# Designing a minibinder for a mycobacterial anti-sigma factor antagonist

A protein surface that mixes hydrocarbon with charge poses two chemical problems at once. A binder must cover the nonpolar side chains closely enough to displace water, and it must leave the nearby charged groups either solvated or suitably paired. Here that surface belongs to an anti-sigma factor antagonist from Mycobacterium, and the binder is a helical protein of 92 residues.

Target sequence: METDVELDAAQQNPAVSPRSDDVAERLQTNTVRRGSGAILYARGEVDAYTLATWRQVLCETADASCVRGPVIVDITGLDCISCSGLAALANQANTCREQGSDLVVVSRAAIAHRVAAATGLDVRTALRNRS

Starting binder sequence: SMPKWKKKIIKLLKKTKKDIEKNANDENAKDAKKAIKKIDELIEQVKKEEDKKKAIKKLIDIALSLAAKYPEFREPIYQLIFDLLEMEEKAN

This is the structural model for those sequences.
């Protein structure tokens, strides 16, 4: 009764259908409010499929109506981040600076080098430490 | 006698140690000990620093690296960073 009961490979292997659920599986985020500041934890991938979500989460985490203090963006859990993802991060850091707050990034060394090289932003990262 | 800003930073560093100890368990005890040792080193460095703004910027940079290295203790380290950033803002 195995094959005639269930649908074909499309139902058992829905890997070819990009959906909002696929975006949630590729990029997972969690925002925590701390006093007047906020922390964004991110894991997974920031790429063409998740870029819109990445921008939205950055904007929401740093929303000036809720956050007056520093914003920490912890990307140590990201497997990759595209050039457009880095640009979104840099743009949000500029927005925070204009509002009188700081955006600081916590990253693994490999990703942190790309943040510094691609953006030129004075973002506080782990780049100067070997870890 | 020690300047007020140094006393405050040392108090923040000691609080961070206490919070790391509170989060320590059998599985992470080795990492907790290493993180606490690094914080003790930072306390000694703060005692020697003469420029408040330079000290705060160095501490934030090192704390960011420490959080990346010991992710299980990120929460107390991020609280330290928030507190240091508040001190930096008031230095205007």
């Amino acid at each position: 009764m195995e094959t005639d009961v269930e649908l074909d490979a499309a139902q058992q292997n829905p890997a070819v259908s990009p959906r909002s659920d696929d975006v949630a599986e590729r990029l997972q985020t969690n925002t925590v409010r701390r006093g007047s500041g906020a922390i964004l934890y991110a894991r997974g991938e920031v790429d063409a499929y998740t870029l819109a979500t990445w921008r939205q989460v950055l904007c929401e985490t740093a929303d000036a109506s809720c956050v007056r203090g520093p914003v920490i963006v912890d990307i140590t859990g990201l497997d990759c981040i595209s050039c457009s993802g880095l640009a979104a991060l840099a743009n949000q850091a500029n927005t925070c600076r204009e509002q009188g707050s700081d955006l600081v990034v916590v990253s693994r060394a490999a990703i942190a080098h790309r943040v510094a090289a691609a953006t030129g932003l004075d973002v506080r990262t782990a780049l100067r430490n070997r870890s | 006698s020690m300047p007020k800003w140094k006393k405050k930073i040392i108090k923040l560093l000691k609080k961070t140690k206490k919070d790391i100890e509170k989060n320590a368990n059998d599985e992470n005890a080795k990492d907790a000990k290493k993180a606490i040792k690094k914080i003790d080193e930072l306390i000694e460095q703060v005692k020697k620093e003469e420029d408040k703004k330079k000290a705060i910027k160095k501490l934030i940079d090192i704390a960011l690296s420490l959080a990346a290295k010991y992710p299980e203790f990120r929460e107390p380290i991020y609280q330290l960073i928030f507190d240091l950033l508040e001190m930096e803002e008031k230095a205007n």

All structures and outcomes below are computed predictions, with no measured affinities behind them. Every mutation is made in the binder. Each mutant is built on, and compared with, the best design so far, called the template. The starting template has no reliably predicted position on the target.

## 1. A68V

The A68V change seems to do nothing for predicted binding. Valine adds two methyl groups at this position in binder helix 3, but neither version settles into a dependable complex, so there are no contacts to interpret. The template keeps A68.

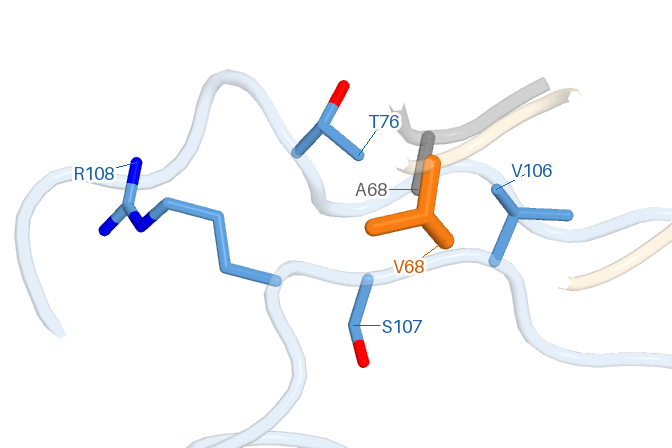
A68V near target T76, V106, S107 and R108, with the old side chain in gray, the new one in orange and target residues in blue. These views use one predicted model apiece and draw its polar contacts as dashes; the description keeps to bonds found in a majority of the models.

## 2. L85W

L85W is predicted to be strongly affinity-enhancing. With leucine at this helix 4 position, the binder has no defined docking mode. With tryptophan it acquires one, and the indole lies against target P70, I72 and V104.

These residues, from a loop and the target's strands, form a nonpolar patch. A broad, rigid ring can plausibly cover more of it than leucine can, anchoring the helix. This mutant becomes the template.

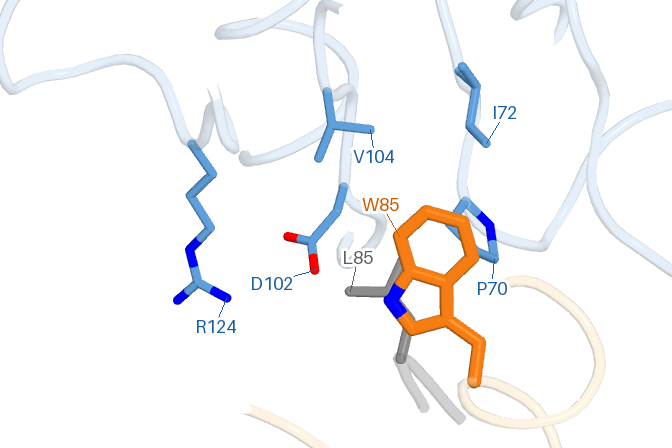
L85W with target P70, I72, D102, V104 and R124.

## 3. L64T

With L64T included, this binder is expected to fall far short of the template. Both leucine and threonine at this helix 3 position touch target V104, but the binder shifts. Its W85 leaves target I72 and V104 for G69 and S101, while its E86 gains a hydrogen bond to target S36.

The likely cost is the displacement of the tryptophan from much of its nonpolar patch. L64 stays.

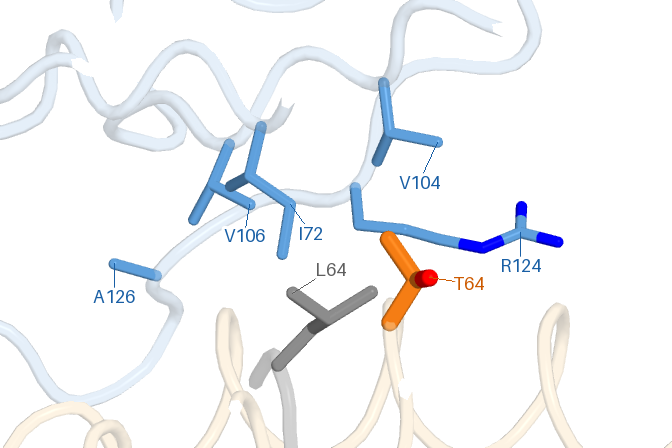
L64T with target I72, V104, V106, R124 and A126.

## 4. W85I

W85I in the binder is predicted to weaken binding greatly. The indole's contacts with target P70, I72 and V104 disappear, and the complex is again poorly defined. Since neither leucine nor isoleucine serves here, hydrophobicity alone appears insufficient, and the size and flatness of the ring probably matter. W85 is retained.

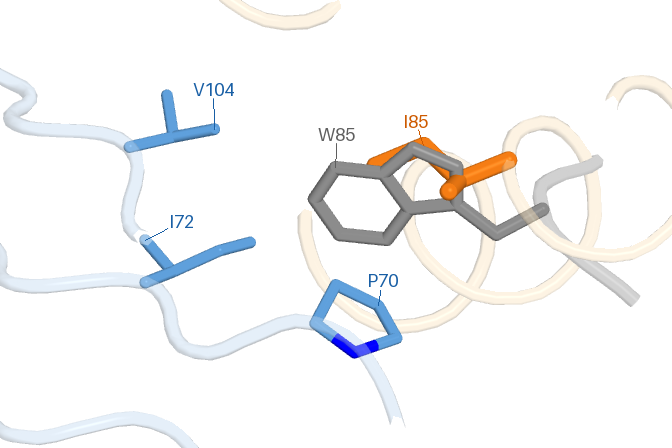
W85I with target P70, I72 and V104.

## 5. S65R, A67Q and Q79F

Together, S65R, A67Q and Q79F seem to hurt predicted binding. Positions 65 and 67, in helix 3, make no lasting target contact before or after. In helix 4, Q79 gives up a hydrogen bond to target R34, and phenylalanine instead rests against V32, R34 and I39.

The binder shifts, and its F82 gains contact with target A38. However, the E75 salt bridge to target R34 breaks, binder R74 leaves target Y41, and binder K15 brings a positive charge close to R34. Poorer surroundings for that arginine may outweigh the added packing, although no single mutation can be blamed. None is kept.

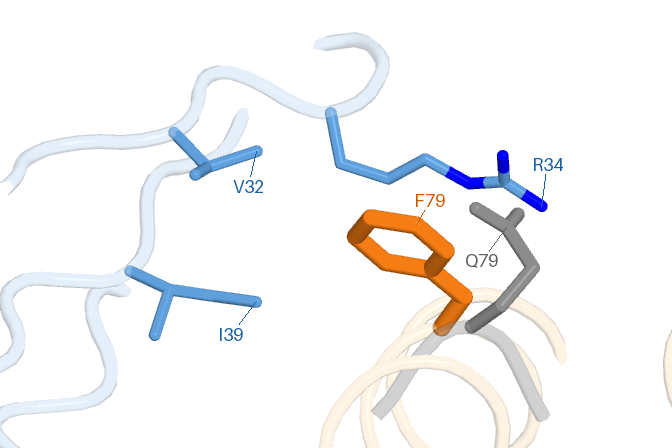
Q79F with target V32, R34 and I39.

## 6. Q79D

The prediction for Q79D is that it enhances affinity. The neutral amide's hydrogen bond to target R34, a strand residue, becomes a salt bridge. A carboxylate can accept hydrogen bonds from the guanidinium group while also complementing its charge, which probably explains the gain. D79 enters the template.

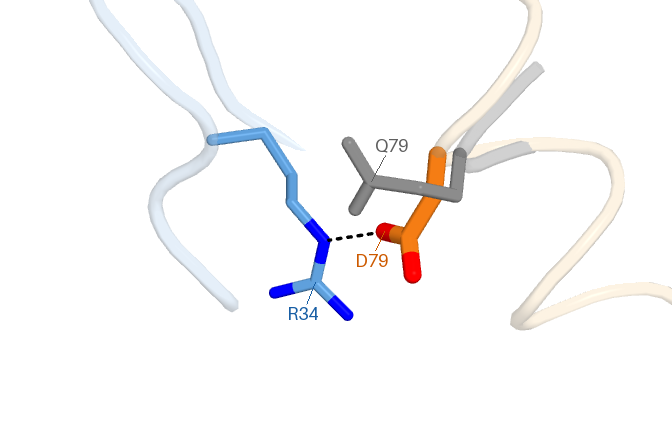
Q79D with target R34.

## 7. L64M, S65D, E75P and F82L

As long as L64M, S65D, E75P and F82L are included together, the binder is expected to underperform the template badly. In the template, L64 touches target V104 and R124, and S65 grazes R124 and T125. In helix 4, E75 pairs with target R34 and hydrogen-bonds to Y41, while F82 covers R34, G37, I39, P70 and I72.

The mutant docks differently. M64 takes over the patch that F82 occupied, D65 hydrogen-bonds to target S36, and L82 moves to target R124, which P75 only brushes. Proline removes a charge and can distort a helix, and leucine lacks the aromatic face, but their effects cannot be separated. The template is unchanged.

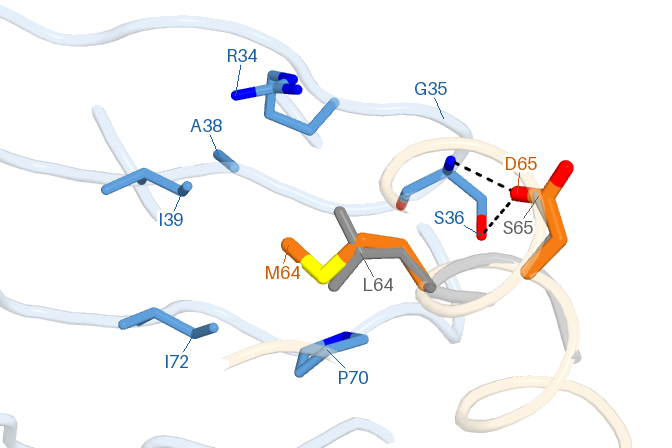
L64M and S65D with target R34, G35, S36, A38, I39, P70 and I72, the old binder being superimposed on the new pose.

## 8. R74K

R74K in the binder is predicted to leave binding about as it is. This helix 4 arginine lies against target Y41, forms a salt bridge with target D74 and hydrogen-bonds to target T76. Lysine preserves the Y41 and D74 interactions but loses the bond to T76, while binder E75 gains packing against Y41.

A positive charge on a long aliphatic stem thus appears sufficient. With no clear gain, R74 stays.

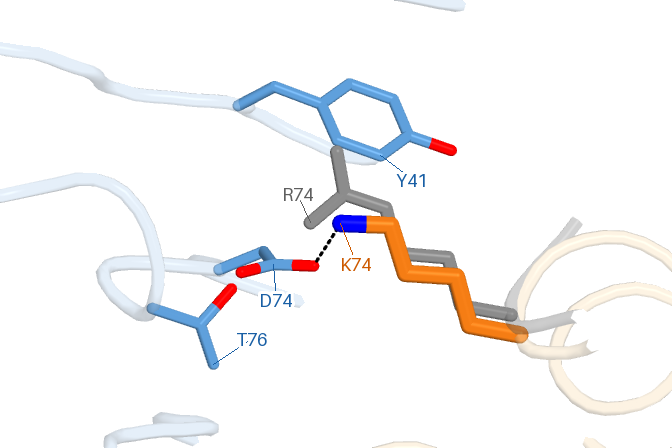
Binder R74K with target Y41, D74 and T76.

## 9. Q45D, K58Y and A68G

The combination of Q45D, K58Y and A68G seems to make little difference to predicted binding. Position 45 in helix 2 and position 58 in helix 3 have no persistent target contact in either form. A68 rests on target T125 and A126, whereas glycine only skims T76, V106, S107, R108 and A126. Binder F82 also loses touch with target P70.

These small losses either matter little or offset other effects. The mutant is not carried forward.

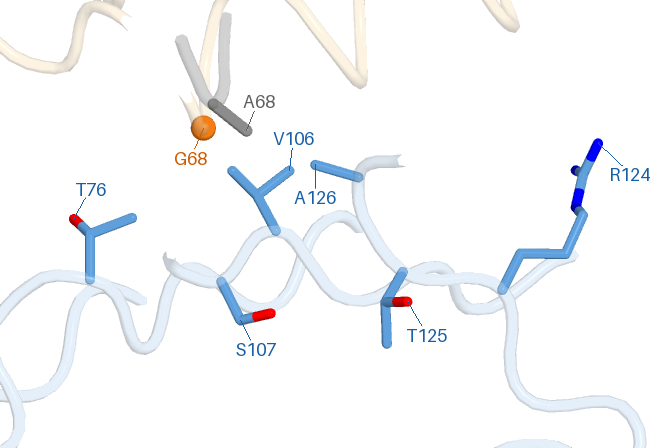
A68G with target T76, V106, S107, R124, T125 and A126.

## 10. K69I, Y78W and F82I

The set K69I, Y78W and F82I is predicted to be sharply affinity-reducing, and no dependable complex remains. In the template, K69 of helix 3 only grazes target A126, L127 and N129. The helix 4 rings do much more. Y78 lies across target I39, Y41, I72, D74 and V106 and hydrogen-bonds to D74, while F82 covers the adjoining patch from R34 to P70.

Tryptophan is bulkier than tyrosine and lacks its hydroxyl, and isoleucine cannot reproduce a flat phenyl ring. Either could spoil the fit, but neither is tested alone. All three mutations are discarded.

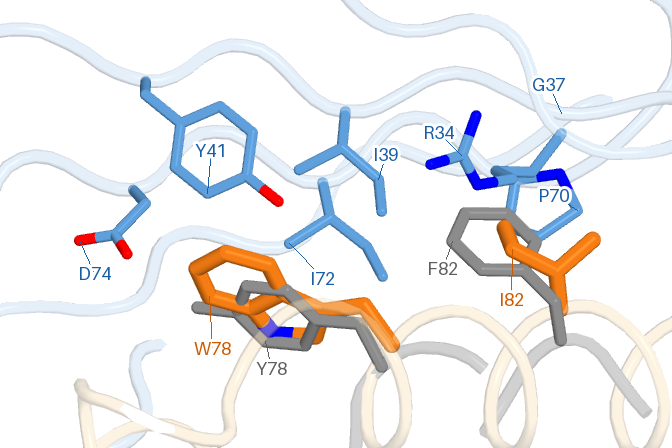
Y78W and F82I with target R34, G37, I39, Y41, P70, I72 and D74.

## 11. Q45D, D61A, A68G and I81M

With Q45D, D61A, A68G and I81M included, the binder is expected to outbind the template. Position 45 still has no stable partner. In helix 3, D61A trades a salt bridge with target R124 for a light touch on T125, and A68G trades packing on T125 and A126 for glancing contacts with T76 and V106 through A109. In helix 4, methionine rests firmly on target I72, which isoleucine only just reached.

The binder shifts. Its L64 gains target V106 and its W85 hydrogen-bonds to target D102, although F82 loses target G37 and E88 approaches the like charge of D102. Because Q45D and A68G brought no gain in mutant 9, D61A and I81M are plausible contributors, perhaps through closer seating on the strands. Neither is isolated, and all four mutations enter the template.

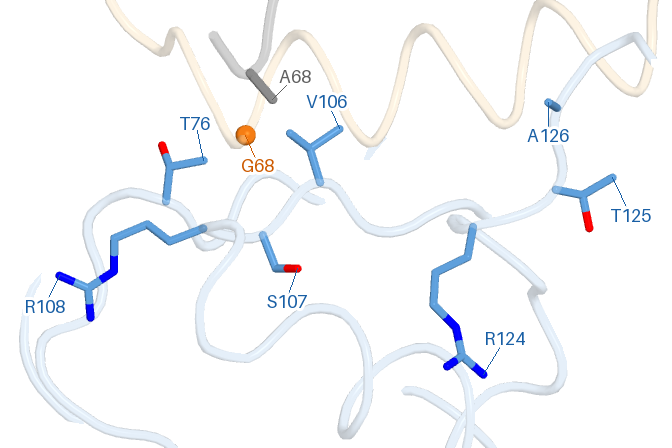
A68G with target T76, V106, S107, R108, R124, T125 and A126.

## 12. K58Y, L64T and E88K

K58Y, L64T and E88K in the binder are jointly predicted to strengthen binding. Y58 lies against target A126 and R130, where lysine had no lasting contact. T64 keeps leucine's contacts with target V104 and V106 but loses V105. In helix 4, E88K removes the negative charge near target D102, and the lysine finds no steady partner. Binder A67 gains target V106, and F82 regains target G37.

Added aromatic packing and relief of repulsion are both reasonable explanations. L64T was strongly unfavorable in mutant 3, yet here W85 stays in place, so its effect may depend on the surrounding sequence or be masked by the other mutations. This mutant becomes the template.

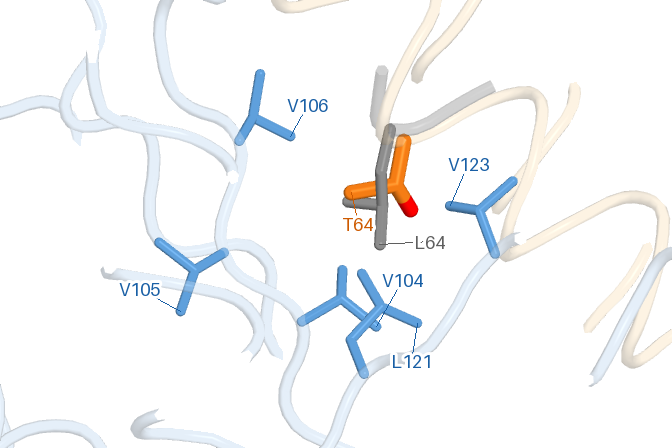
L64T with target V104, V105, V106, L121 and V123.

## 13. E49D, A67L and D79Y

The E49D, A67L and D79Y changes seem to hurt predicted binding severely. Loop residue 49 loses a faint contact with target R130. The small A67 rests on target V106, whereas leucine lies against R124. Y79 still touches target R34 but cannot form aspartate's salt bridge.

The binder shifts, and despite new contacts with target A38, R124 and A126, several established ones break: T64 with V106, R74 with Y41, and W85 with I72. Crowding at position 67 and the lost charge at 79 are both plausible causes. The template stands.

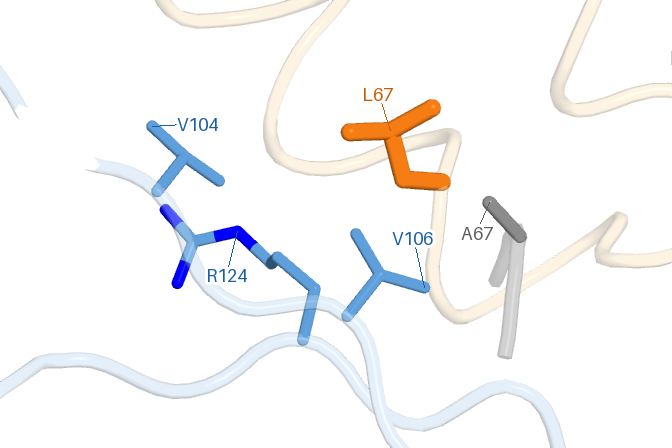
A67L with target V104, V106 and R124.

## 14. K54V

K54V is predicted to be affinity-neutral. Neither side chain at this helix 3 position engages the target consistently, so exchanging a charge for a small hydrophobe presumably has little to act on. K54 is kept.

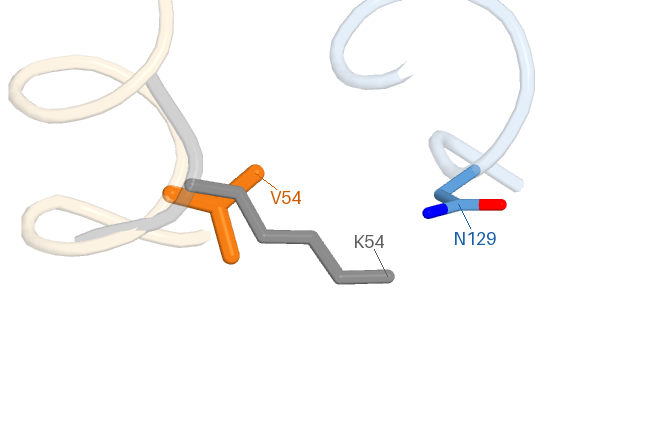
K54V with target N129.

## 15. I62V

With I62V included, the binder should track the template closely in predicted binding. Isoleucine in helix 3 rests on L127 of a target helix, while the shorter valine only brushes V123. Binder Y78 also loses contact with target Y41. These losses do not show in the outcome, which suggests some tolerance at this part of the interface. I62 remains.

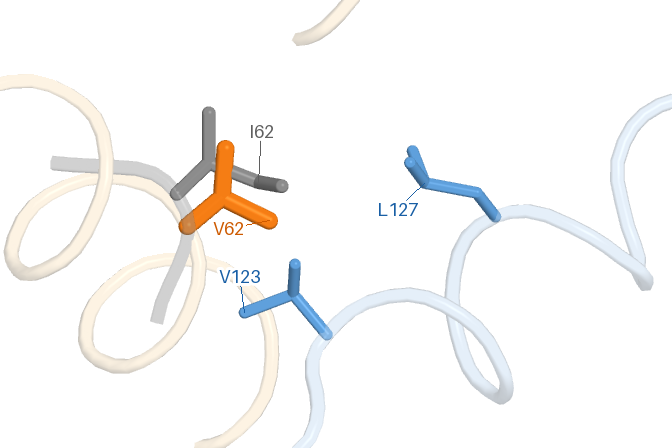
I62V with target V123 and L127.

## 16. G68A, K69R, R74M and M81E

G68A, K69R, R74M and M81E in the binder are together predicted to weaken binding greatly, leaving no well-defined complex. In the template, G68 and K69 lightly touch the target around S107. Binder R74 engages target Y41, D74 and T76, and M81 rests on target I72.

Unlike lysine in mutant 8, methionine at 74 cannot pair with the target aspartate. Glutamate at 81 would also place a charge against hydrocarbon. These are likely liabilities, though the four effects are not separable, and none of the mutations is adopted.

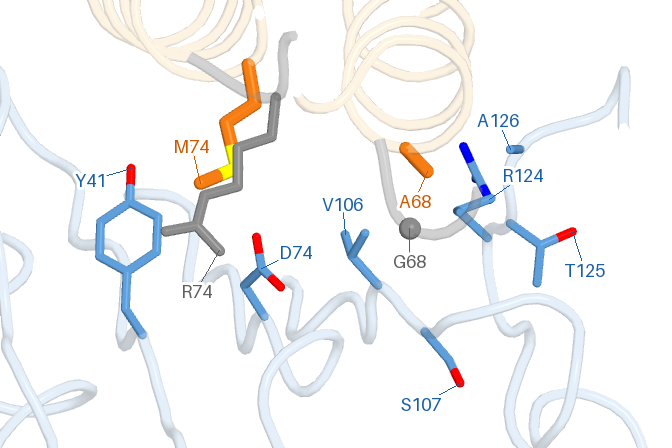
G68A and binder R74M with target Y41, D74, V106, S107, R124, T125 and A126.

## The final design

The best design overall is mutant 12, which has a confidently modelled interface and is predicted to bind far better than the start. It carries Q45D, K58Y, D61A, L64T, A68G, Q79D, I81M, L85W and E88K. In its model, binder D45 also forms a salt bridge with target R130, a contact absent when that mutation was introduced.

Final binder sequence: SMPKWKKKIIKLLKKTKKDIEKNANDENAKDAKKAIKKIDELIEDVKKEEDKKKAIKYLIAIATSLAGKYPEFREPIYDLMFDLWEMKEKAN

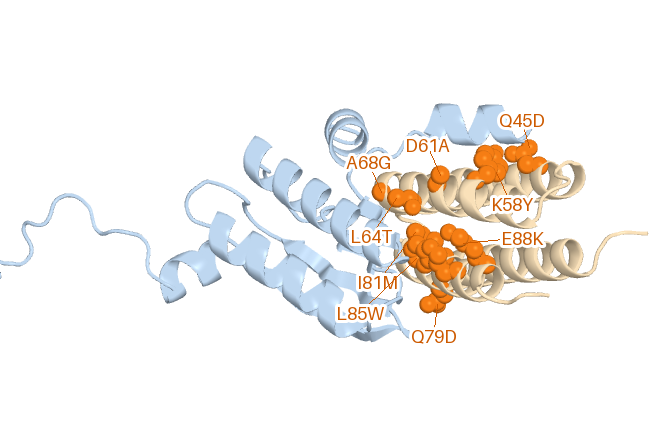
The final complex, with the target in pale blue, the binder in pale orange and the side chains that differ from the start as orange spheres.

## What this target asks of a binder

The predictions favor an aromatic face on binder helix 4, laid across the target's strands. W85 has the clearest support, covering target P70, I72 and V104 where leucine and isoleucine give no defined complex. Y78, M81 and F82 extend the coverage around target I39 and I72, although their roles are inferred from contacts and combined mutations.

Around this core, the models favor complementary charges: aspartate at binder 79 for target R34, and arginine or lysine at binder 74 for target D74. Binder E75 adds a hydrogen bond to target Y41. On helix 3, the compact T64 and A67 fit against target V106, while I62 and Y58 meet the target helix bearing L127 and R130, assisted by D45 from helix 2. Position 54 tolerates valine, as does position 62.

The predictions argue against an aliphatic residue at 85 and, less directly, against replacing the rings at 78 and 82, enlarging 67, or placing proline at 75 or an aromatic at 79. They also caution against removing the positive charge at 74, putting a charge at 81, or leaving an acid near target D102. Position 64 needs to be judged in context, since threonine appears in both a much poorer mutant and the best one.